# A helical minibinder against FlgC

## The starting design

The starting design was an 87-residue minibinder that laid two helices against FlgC, a flagellar basal-body rod protein from Pseudomonadota.

Target sequence: MFSIFEISGSAMVAQAQRMNVTASNLANADSVAGPDGEAYRARQVIFESRQNGEGSAGVSVREVVEDPAPLRREYRPHHPLADEQGYVTMPNVEPVHEMVNMIAASRSYEANVEVLNTSKQLMLKTLTVGES

Starting binder: SSEELVEEIKEIARNIIDRLPPNTEFLEEFAAIGDEEFVSQMKEVHKIQRRAMKALLRLLERLDEDGDEENEEIIERLKEAIEDLED

Here is the predicted structure of the unmutated complex.
């Protein structure tokens, strides 16, 4: 009984973190950098399985890492941060991929909320029966 | 397109607001049973969701060009939800 709460709870933490990371990536997708400045890099969540004290498995965020993909360059010759060739450096954020990931995380989060609510009802019934 | 992105962000914001973690009363029931790991997990979800809503708020405010009534409604709901999730 307690293991299912921890499994659902760990999944909610993980998917909430995924939503946070994708939202942050999207919020920074248009951050321009000059030739000497560092552009924003997309971040990714790395998941791992976790062991509860009772041997049940859940999921947790192992770490949040920067995406090593190359930064983008865009031709904006009149931009104050453009280099000698007229290019600016842009984040390696792909908005469509981030949106798809955020939607997936939101759906998984919602599913775990429903599992949690069902598990709560089952736990409360078990405790009530045991009291009589 | 920018318009499609805004609509998807609004939908996600609504879903976060409507599916916030269980309230304090629910957590007190679990604390009384001694499931401290679950209580800790739900407190962490509150913190993370608050950050996600702040990021979505910044994104919507940047993309909201003319103070569209629907956009402003979601912005207001996000601000209220962020305040309610203090801690």
């Amino acid at each position: 009984m307690f293991s299912i709460f921890e499994i659902s709870g760990s999944a909610m933490v993980a998917q909430a973190q995924r939503m946070n990371v994708t939202a942050s990536n999207l919020a920074n997708a248009d951050s321009v950098a000059g030739p000497d400045g560092e552009a924003y890099r997309a971040r990714q969540v790395i998941f791992e399985s976790r062991q509860n004290g009772e041997g049940s498995a859940g999921v947790s965020v192992r770490e949040v890492v920067e995406d090593p993909a190359p930064l983008r360059r865009e031709y904006r010759p009149h931009h104050p941060l453009a280099d000698e060739q007229g290019y600016v450096t842009m984040p390696n954020v792909e908005p469509v991929h981030e949106m798809v990931n955020m939607i997936a995380a939101s759906r998984s989060y919602e599913a775990n909320v429903e599992v949690l609510n069902t598990s709560k009802q089952l736990m409360l019934k078990t405790l009530t029966v045991g009291e009589s | 397109s920018s318009e499609e992105l805004v609509e998807e962000i609004k939908e996600i914001a609504r879903n976060i607001i409507d599916r916030l973690p269980p309230n304090t009363e629910f957590l007190e029931e679990f604390a009384a049973i001694g499931d401290e790991e679950f209580v800790s997990q739900m407190k962490e979800v509150h913190k993370i969701q608050r950050r996600a809503m702040k990021a979505l708020l910044r994104l919507l405010e940047r993309l909201d060009e003319d103070g569209d009534e629907e956009n402003e409604e979601i912005i207001e709901r996000l601000k209220e939800a962020i305040e309610d999730l203090e801690d």

All structures and changes in binding described here were computed, and none was confirmed by measurement.

Binder helix 1 ran from target M99 and I103, past E110, to K120 and M123. After a short loop, helix 2 returned along a second stretch of the target, from E6 through M12, V13, A16 and N20 to A27. Much of the contact was nonpolar, with scattered hydrogen bonds and salt bridges.

Each step made one or more replacements in the template, meaning the best design up to that point, and was compared with it.

## Helix 2 and the connecting loop

Step 1 introduced E44M/V45E/L59P, and the variant's predicted affinity was far lower than the template's. Binder E44 had touched target V13, V45 had nestled among target M12, V13 and Y109, and L59 had met target L26. Afterwards, no reliable pose was found. A charge in a nonpolar pocket and a proline within a helix are both plausible causes, but their effects were not separated.

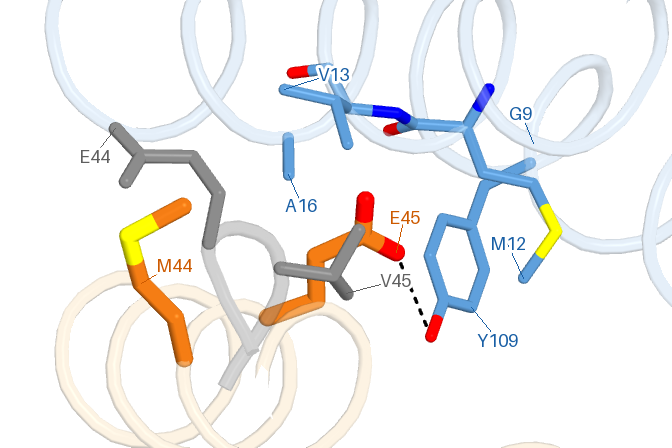
V45E and E44M near target M12, V13 and Y109, with old side chains gray, new ones orange and target residues blue. Throughout, dashed lines are the polar contacts of just the one model drawn; the discussion ignores those that don't recur across predictions.

Applied to the template in step 2, P21A/I33V/A52R strongly disfavored predicted binding. Position 21 lost a faint contact with target Y109, and the shorter V33 kept target M123 but not F2. R52 lay against target M19 and N20, without the backbone hydrogen bond that A52 had made to N20. Helix 1 also lost polar links to target E110 and E114. Arginine may have been too bulky for so close an approach, though it was not tested alone.

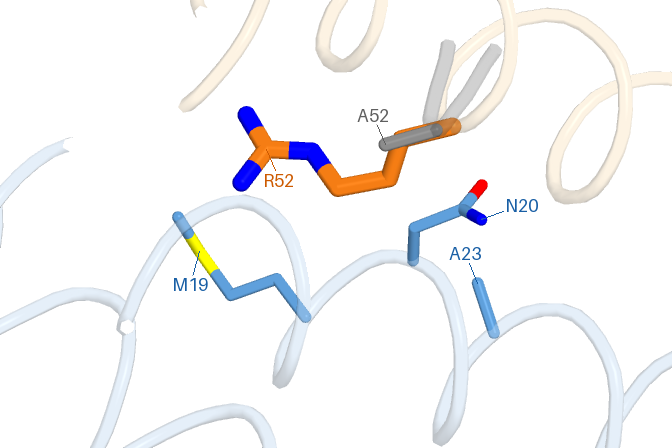
A52R beside target M19, N20 and A23.

With E37W, in step 3, the binder was expected to bind less tightly. Binder E37 had rested against target E6 and formed a salt bridge with target R50. Tryptophan touched both residues but could not pair with the charge, which probably explains the loss.

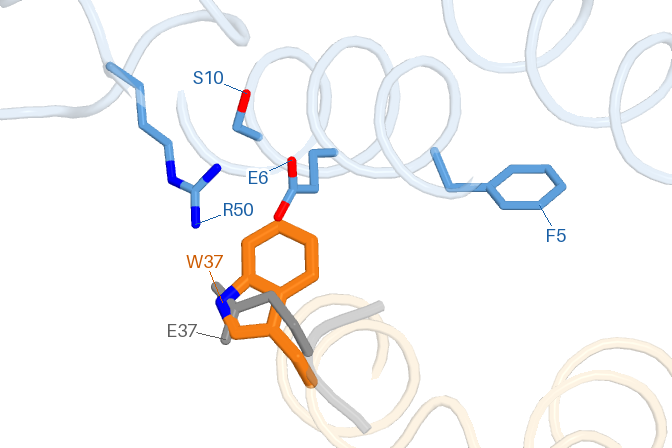
E37W with target E6 and R50.

## Helix 1 and its neighbours

Step 4 tested I12W/F30L/Q41W, which had lower computed affinity than the template. The binder adopted a different pose. Position 12 left target M102 and I103 for M19, S106 and Y109, and hydrogen-bonded to E110. L30 retained target M123 but lost F5, while position 41 traded its hydrogen bond to the target E6 backbone for contacts with M1 and F2. The large rings may not have fitted the original arrangement.

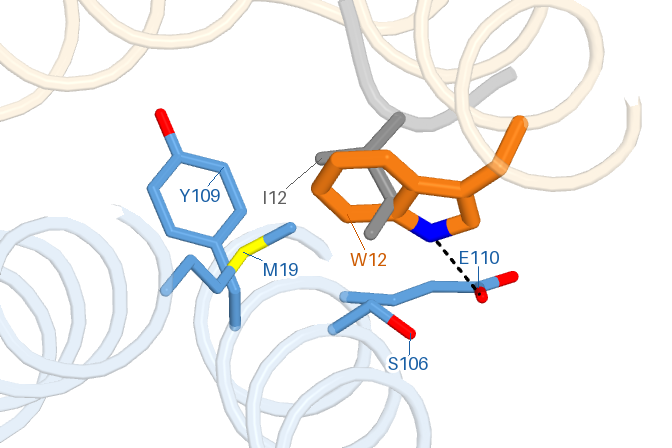
I12W among target M19, S106, Y109 and E110, with the old binder laid onto the new pose.

In step 5, E8A was roughly binding-neutral in the prediction. Binder E8 had leaned on target M99 and I103, whereas alanine reached only M99. The glutamate's extra reach apparently added little, and the template kept E8.

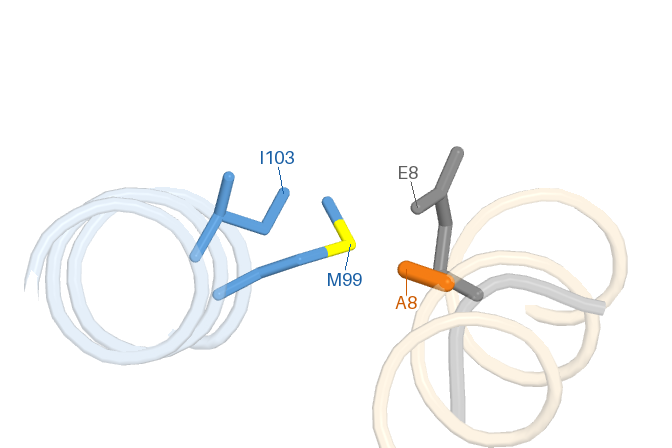
E8A next to target M99 and I103.

With N15R/I16V/Q49N, step 6 was expected to bind less tightly. R15 turned a hydrogen bond with target E110 into a salt bridge, but also approached the like-charged target R107. V16 fell short of target M19, and N49 exchanged packing against target A16 and Y109 for a hydrogen bond to Y109. Binder R19 lost its salt bridge to target E114. Shortening two interface side chains may have outweighed any benefit of the new ion pair.

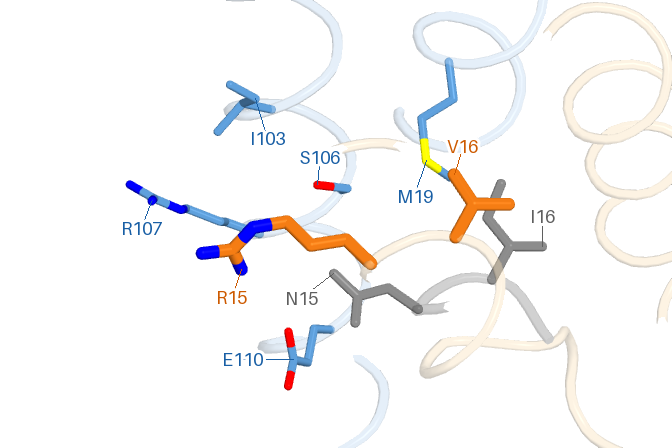
N15R and I16V near target M19, R107 and E110.

## The C-terminal half of helix 2

The R51M variant of step 7 had lower predicted affinity than the template. Binder R51 had only grazed target N20, and methionine made firmer contact with it. Nearby, binder Q49 lost target A16 and gained a hydrogen bond to Y109. These contacts do not readily explain the decline, though removing a positive charge may have mattered.

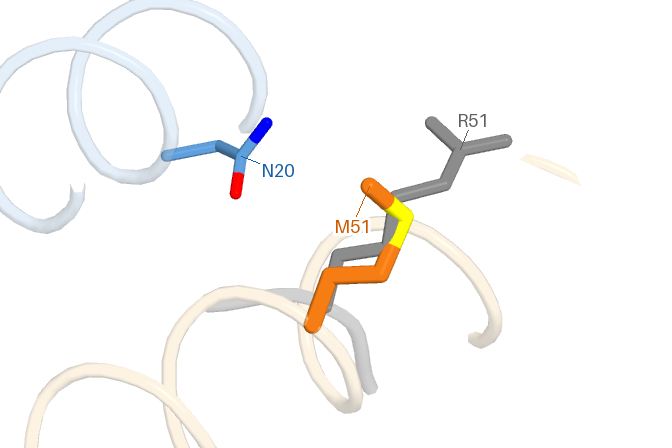
R51M beside target N20.

Applied in step 8, A55K favored binding in the model. Alanine had touched only target A23. Lysine kept that contact, extended to target S24 and hydrogen-bonded to N20. Its long chain and amino tip seem suited to a patch that mixes small and polar residues. This variant became the template.

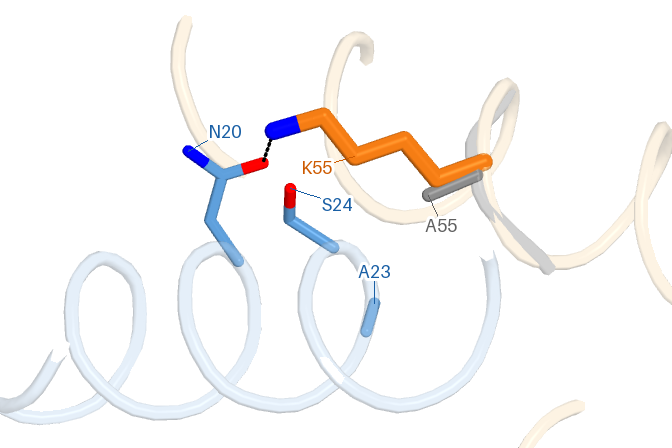
A55K with target N20, A23 and S24.

With R62E, in step 9, the binder was expected to bind far less tightly. Binder R62 had hydrogen-bonded to the backbone of target A27, while glutamate made no lasting contact. Arginine can donate hydrogen bonds to backbone carbonyls and a carboxylate cannot, so the replacement probably removed an anchor at this end of the interface.

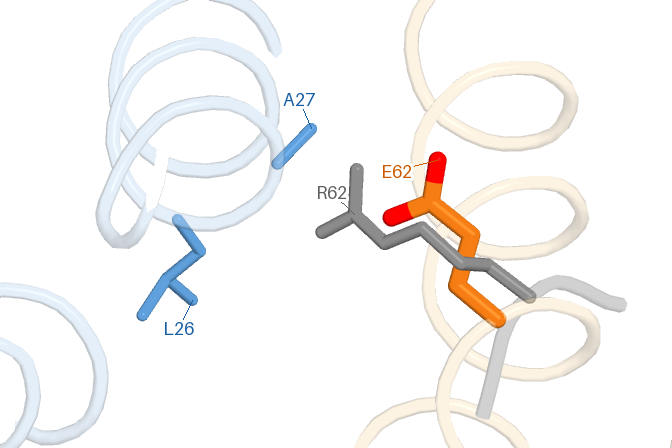
R62E near target L26 and A27.

## Along both helices

Step 10 combined I12V/N15R/L59I, and predicted affinity was higher than the template's. V12 still met target M102 and I103, and I59 still met target L26 and A27. Position 15 went from brushing target S106 to forming a salt bridge with E110, again close to R107. That bridge was the clearest new interaction, but N15R had also been part of the unfavorable step 6 and was never isolated. All three replacements were carried forward.

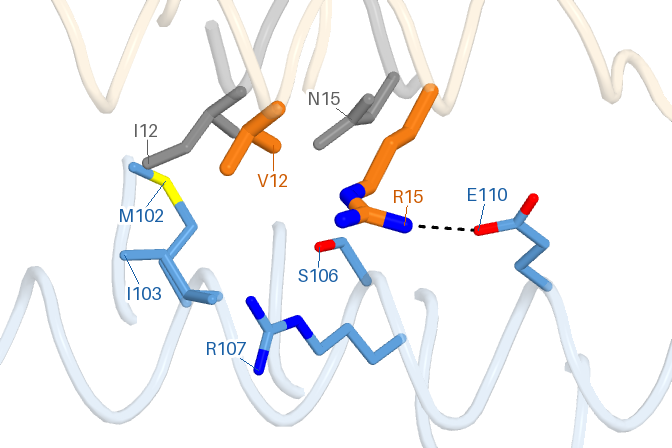
I12V and N15R near target M102, I103, R107 and E110.

In step 11, N23V favored predicted binding. Binder N23 had no persistent target contact, and valine only skimmed target M12 and Y109. Elsewhere, binder E25 gained a salt bridge to target K120 and binder F26 reached target N117, while binder R19 lost its polar links to target Y109 and E114. Valine's own contacts seem too light to explain the gain, which may reflect a resettling of helix 1. The replacement joined the template.

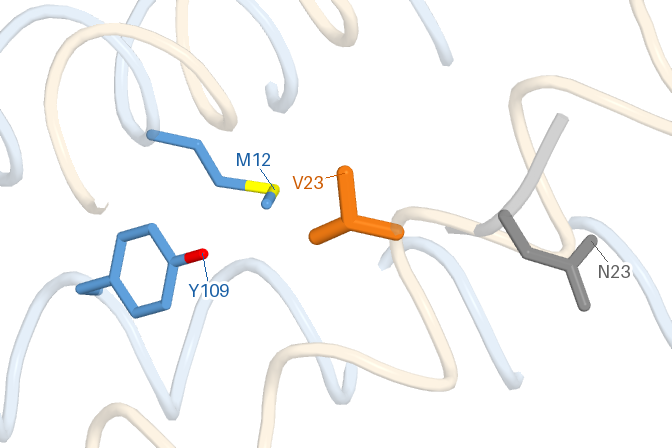
N23V near target M12 and Y109, with the old binder laid onto the new pose.

With R51K, step 12 was expected to bind about as tightly. Lysine, like arginine, only grazed target N20. Together with R51M, this suggests that positive charge mattered more here than direct contact. The template kept R51.

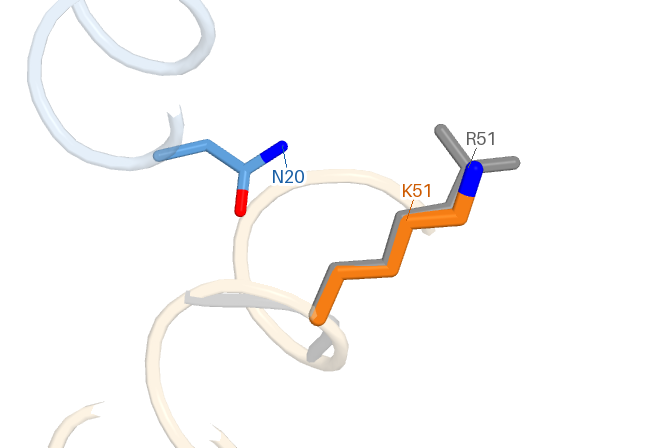
R51K beside target N20.

Step 13 made V45I, whose computed affinity was about the same as the template's. Both side chains sat against target M12, V13 and Y109. This nonpolar pocket apparently accepted an extra carbon without rewarding it, and V45 stayed.

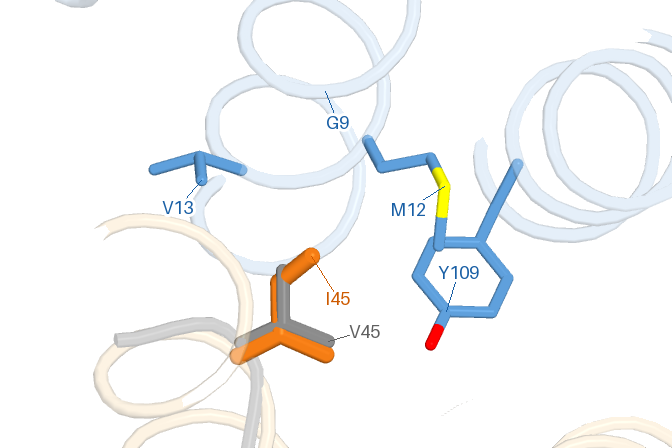
V45I among target M12, V13 and Y109.

Applied in step 14, V12I was essentially binding-neutral in the model. Restoring isoleucine added target I103 to the contact with M102, while binder E8 lost I103 and binder L5 lost target L26. The valine was thus unlikely to have driven the gain in step 10, though it remained in the template.

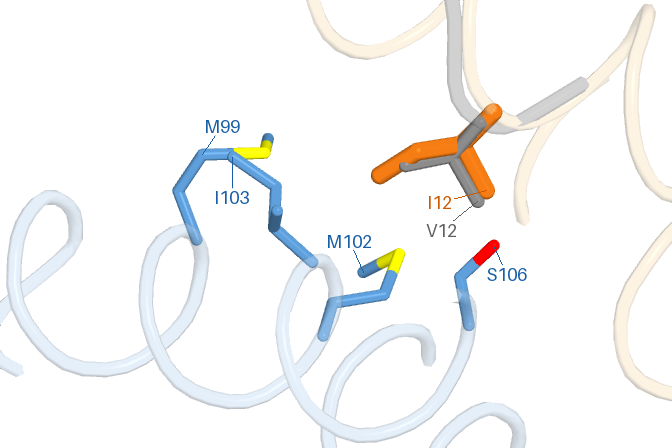
V12I beside target M102 and I103.

## The charged patches

With R15E/E25D/R51I, step 15 was expected to bind far less tightly. Position 15 switched its salt bridge from target E110 to R107, and binder R19 now came near that same arginine. The shorter D25 lost the bridge to target K120, and I51 made only marginal contact with target N20. Pairing with R107 evidently did not compensate for the combined changes, but no single replacement can be blamed.

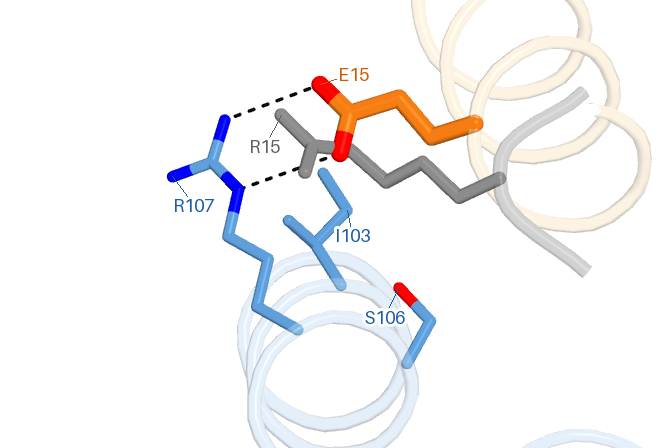
R15E near target S106 and R107, with the old binder laid onto the new pose.

Step 16 tested R15H/E37W/R51T, and predicted affinity was far below the template's. H15 hydrogen-bonded to target S106 and touched R107, but gave up the salt bridge to E110. W37 again forfeited the bridge to target R50, and T51 scarcely reached target N20. Binder Q41 also lost its hydrogen bond to the target E6 backbone. E37W had been unfavorable alone, and the two lost arginines may have added to the cost.

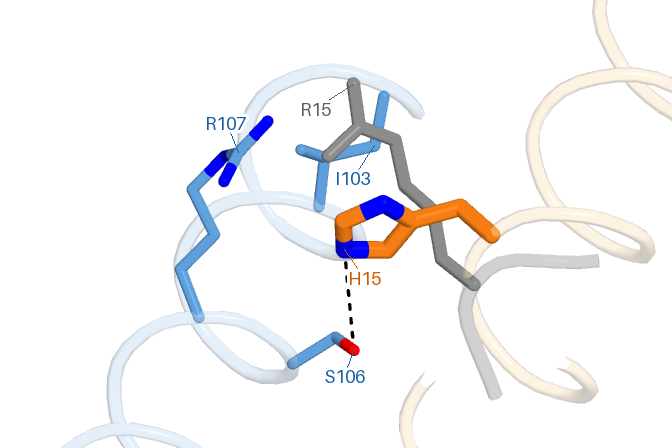
R15H near target S106 and R107, with the old binder laid onto the new pose.

## Around the loop

In step 17, F30G was about neutral for predicted binding. Binder F30 had lain against target F5 and M123, and glycine kept neither contact. Binder I33 moved onto target F5, perhaps making up for part of the missing ring. F30 was retained.

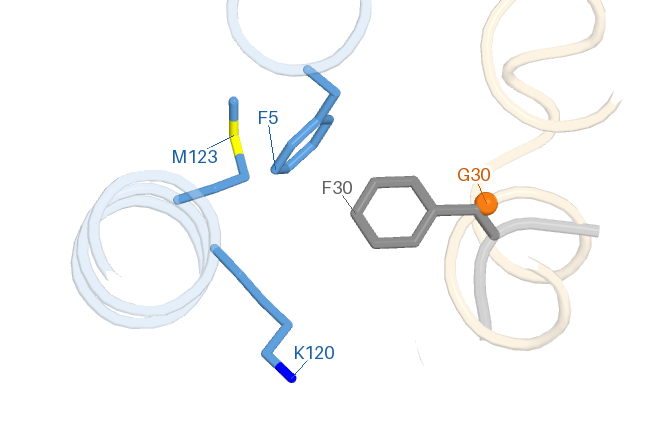
F30G near target F5 and M123.

With P22L/F30G/D35N, step 18 was expected to bind about as tightly. Leucine met target V113 as proline had, and G30 again lost its contacts. Binder D35 had hydrogen-bonded to target S3 while sitting near the like-charged E6, whereas N35 touched target F2 instead. Relief of repulsion may have offset the lost contacts. None of these replacements was kept.

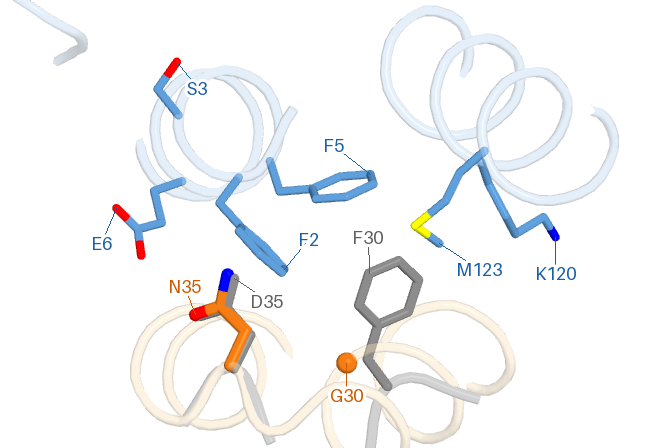
D35N and F30G near target F2, S3, F5, E6 and M123.

## The assembled interface

The best design came from step 11 and carried I12V/N15R/N23V/A55K/L59I. It was predicted to bind far better than the starting design, with a confidently modelled interface.

Final binder: SSEELVEEIKEVARRIIDRLPPVTEFLEEFAAIGDEEFVSQMKEVHKIQRRAMKKLLRILERLDEDGDEENEEIIERLKEAIEDLED

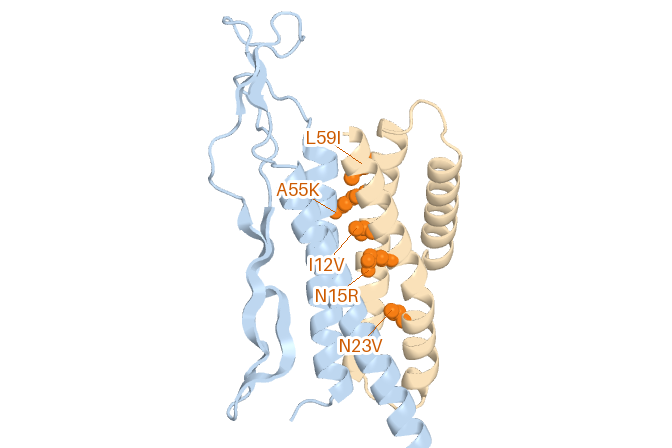
The whole final complex, with the target pale blue, the binder pale orange and side chains that differ from the start as orange spheres.

## What FlgC wants from a binder

The predictions favor a nonpolar centre with modestly sized side chains. Valine or isoleucine suited binder position 45, against target M12, V13 and Y109, and position 12, against target M102. Binder I16, F26, F38, I48, A52, L56 and I59 completed the modelled packing, though their individual contributions were not isolated. Valine was preferred to asparagine at binder position 23, while E8 and F30 could each be trimmed with little effect.

Around that centre, single replacements supported lysine at binder position 55 for target N20, arginine at 62 for the target A27 backbone, glutamate at 37 for target R50, and a positive residue at 51. The salt bridges from binder R15 to target E110 and from binder E25 to target K120 also look worth keeping, on less direct evidence.

The predictions argue against an acid at binder position 62, tryptophan at 37 and an uncharged residue at 51. With less certainty, because these appeared only in combinations, they also discourage charge at 45, proline at 59, bulk at 12, 41 or 52, and shorter side chains at 16, 25 and 49.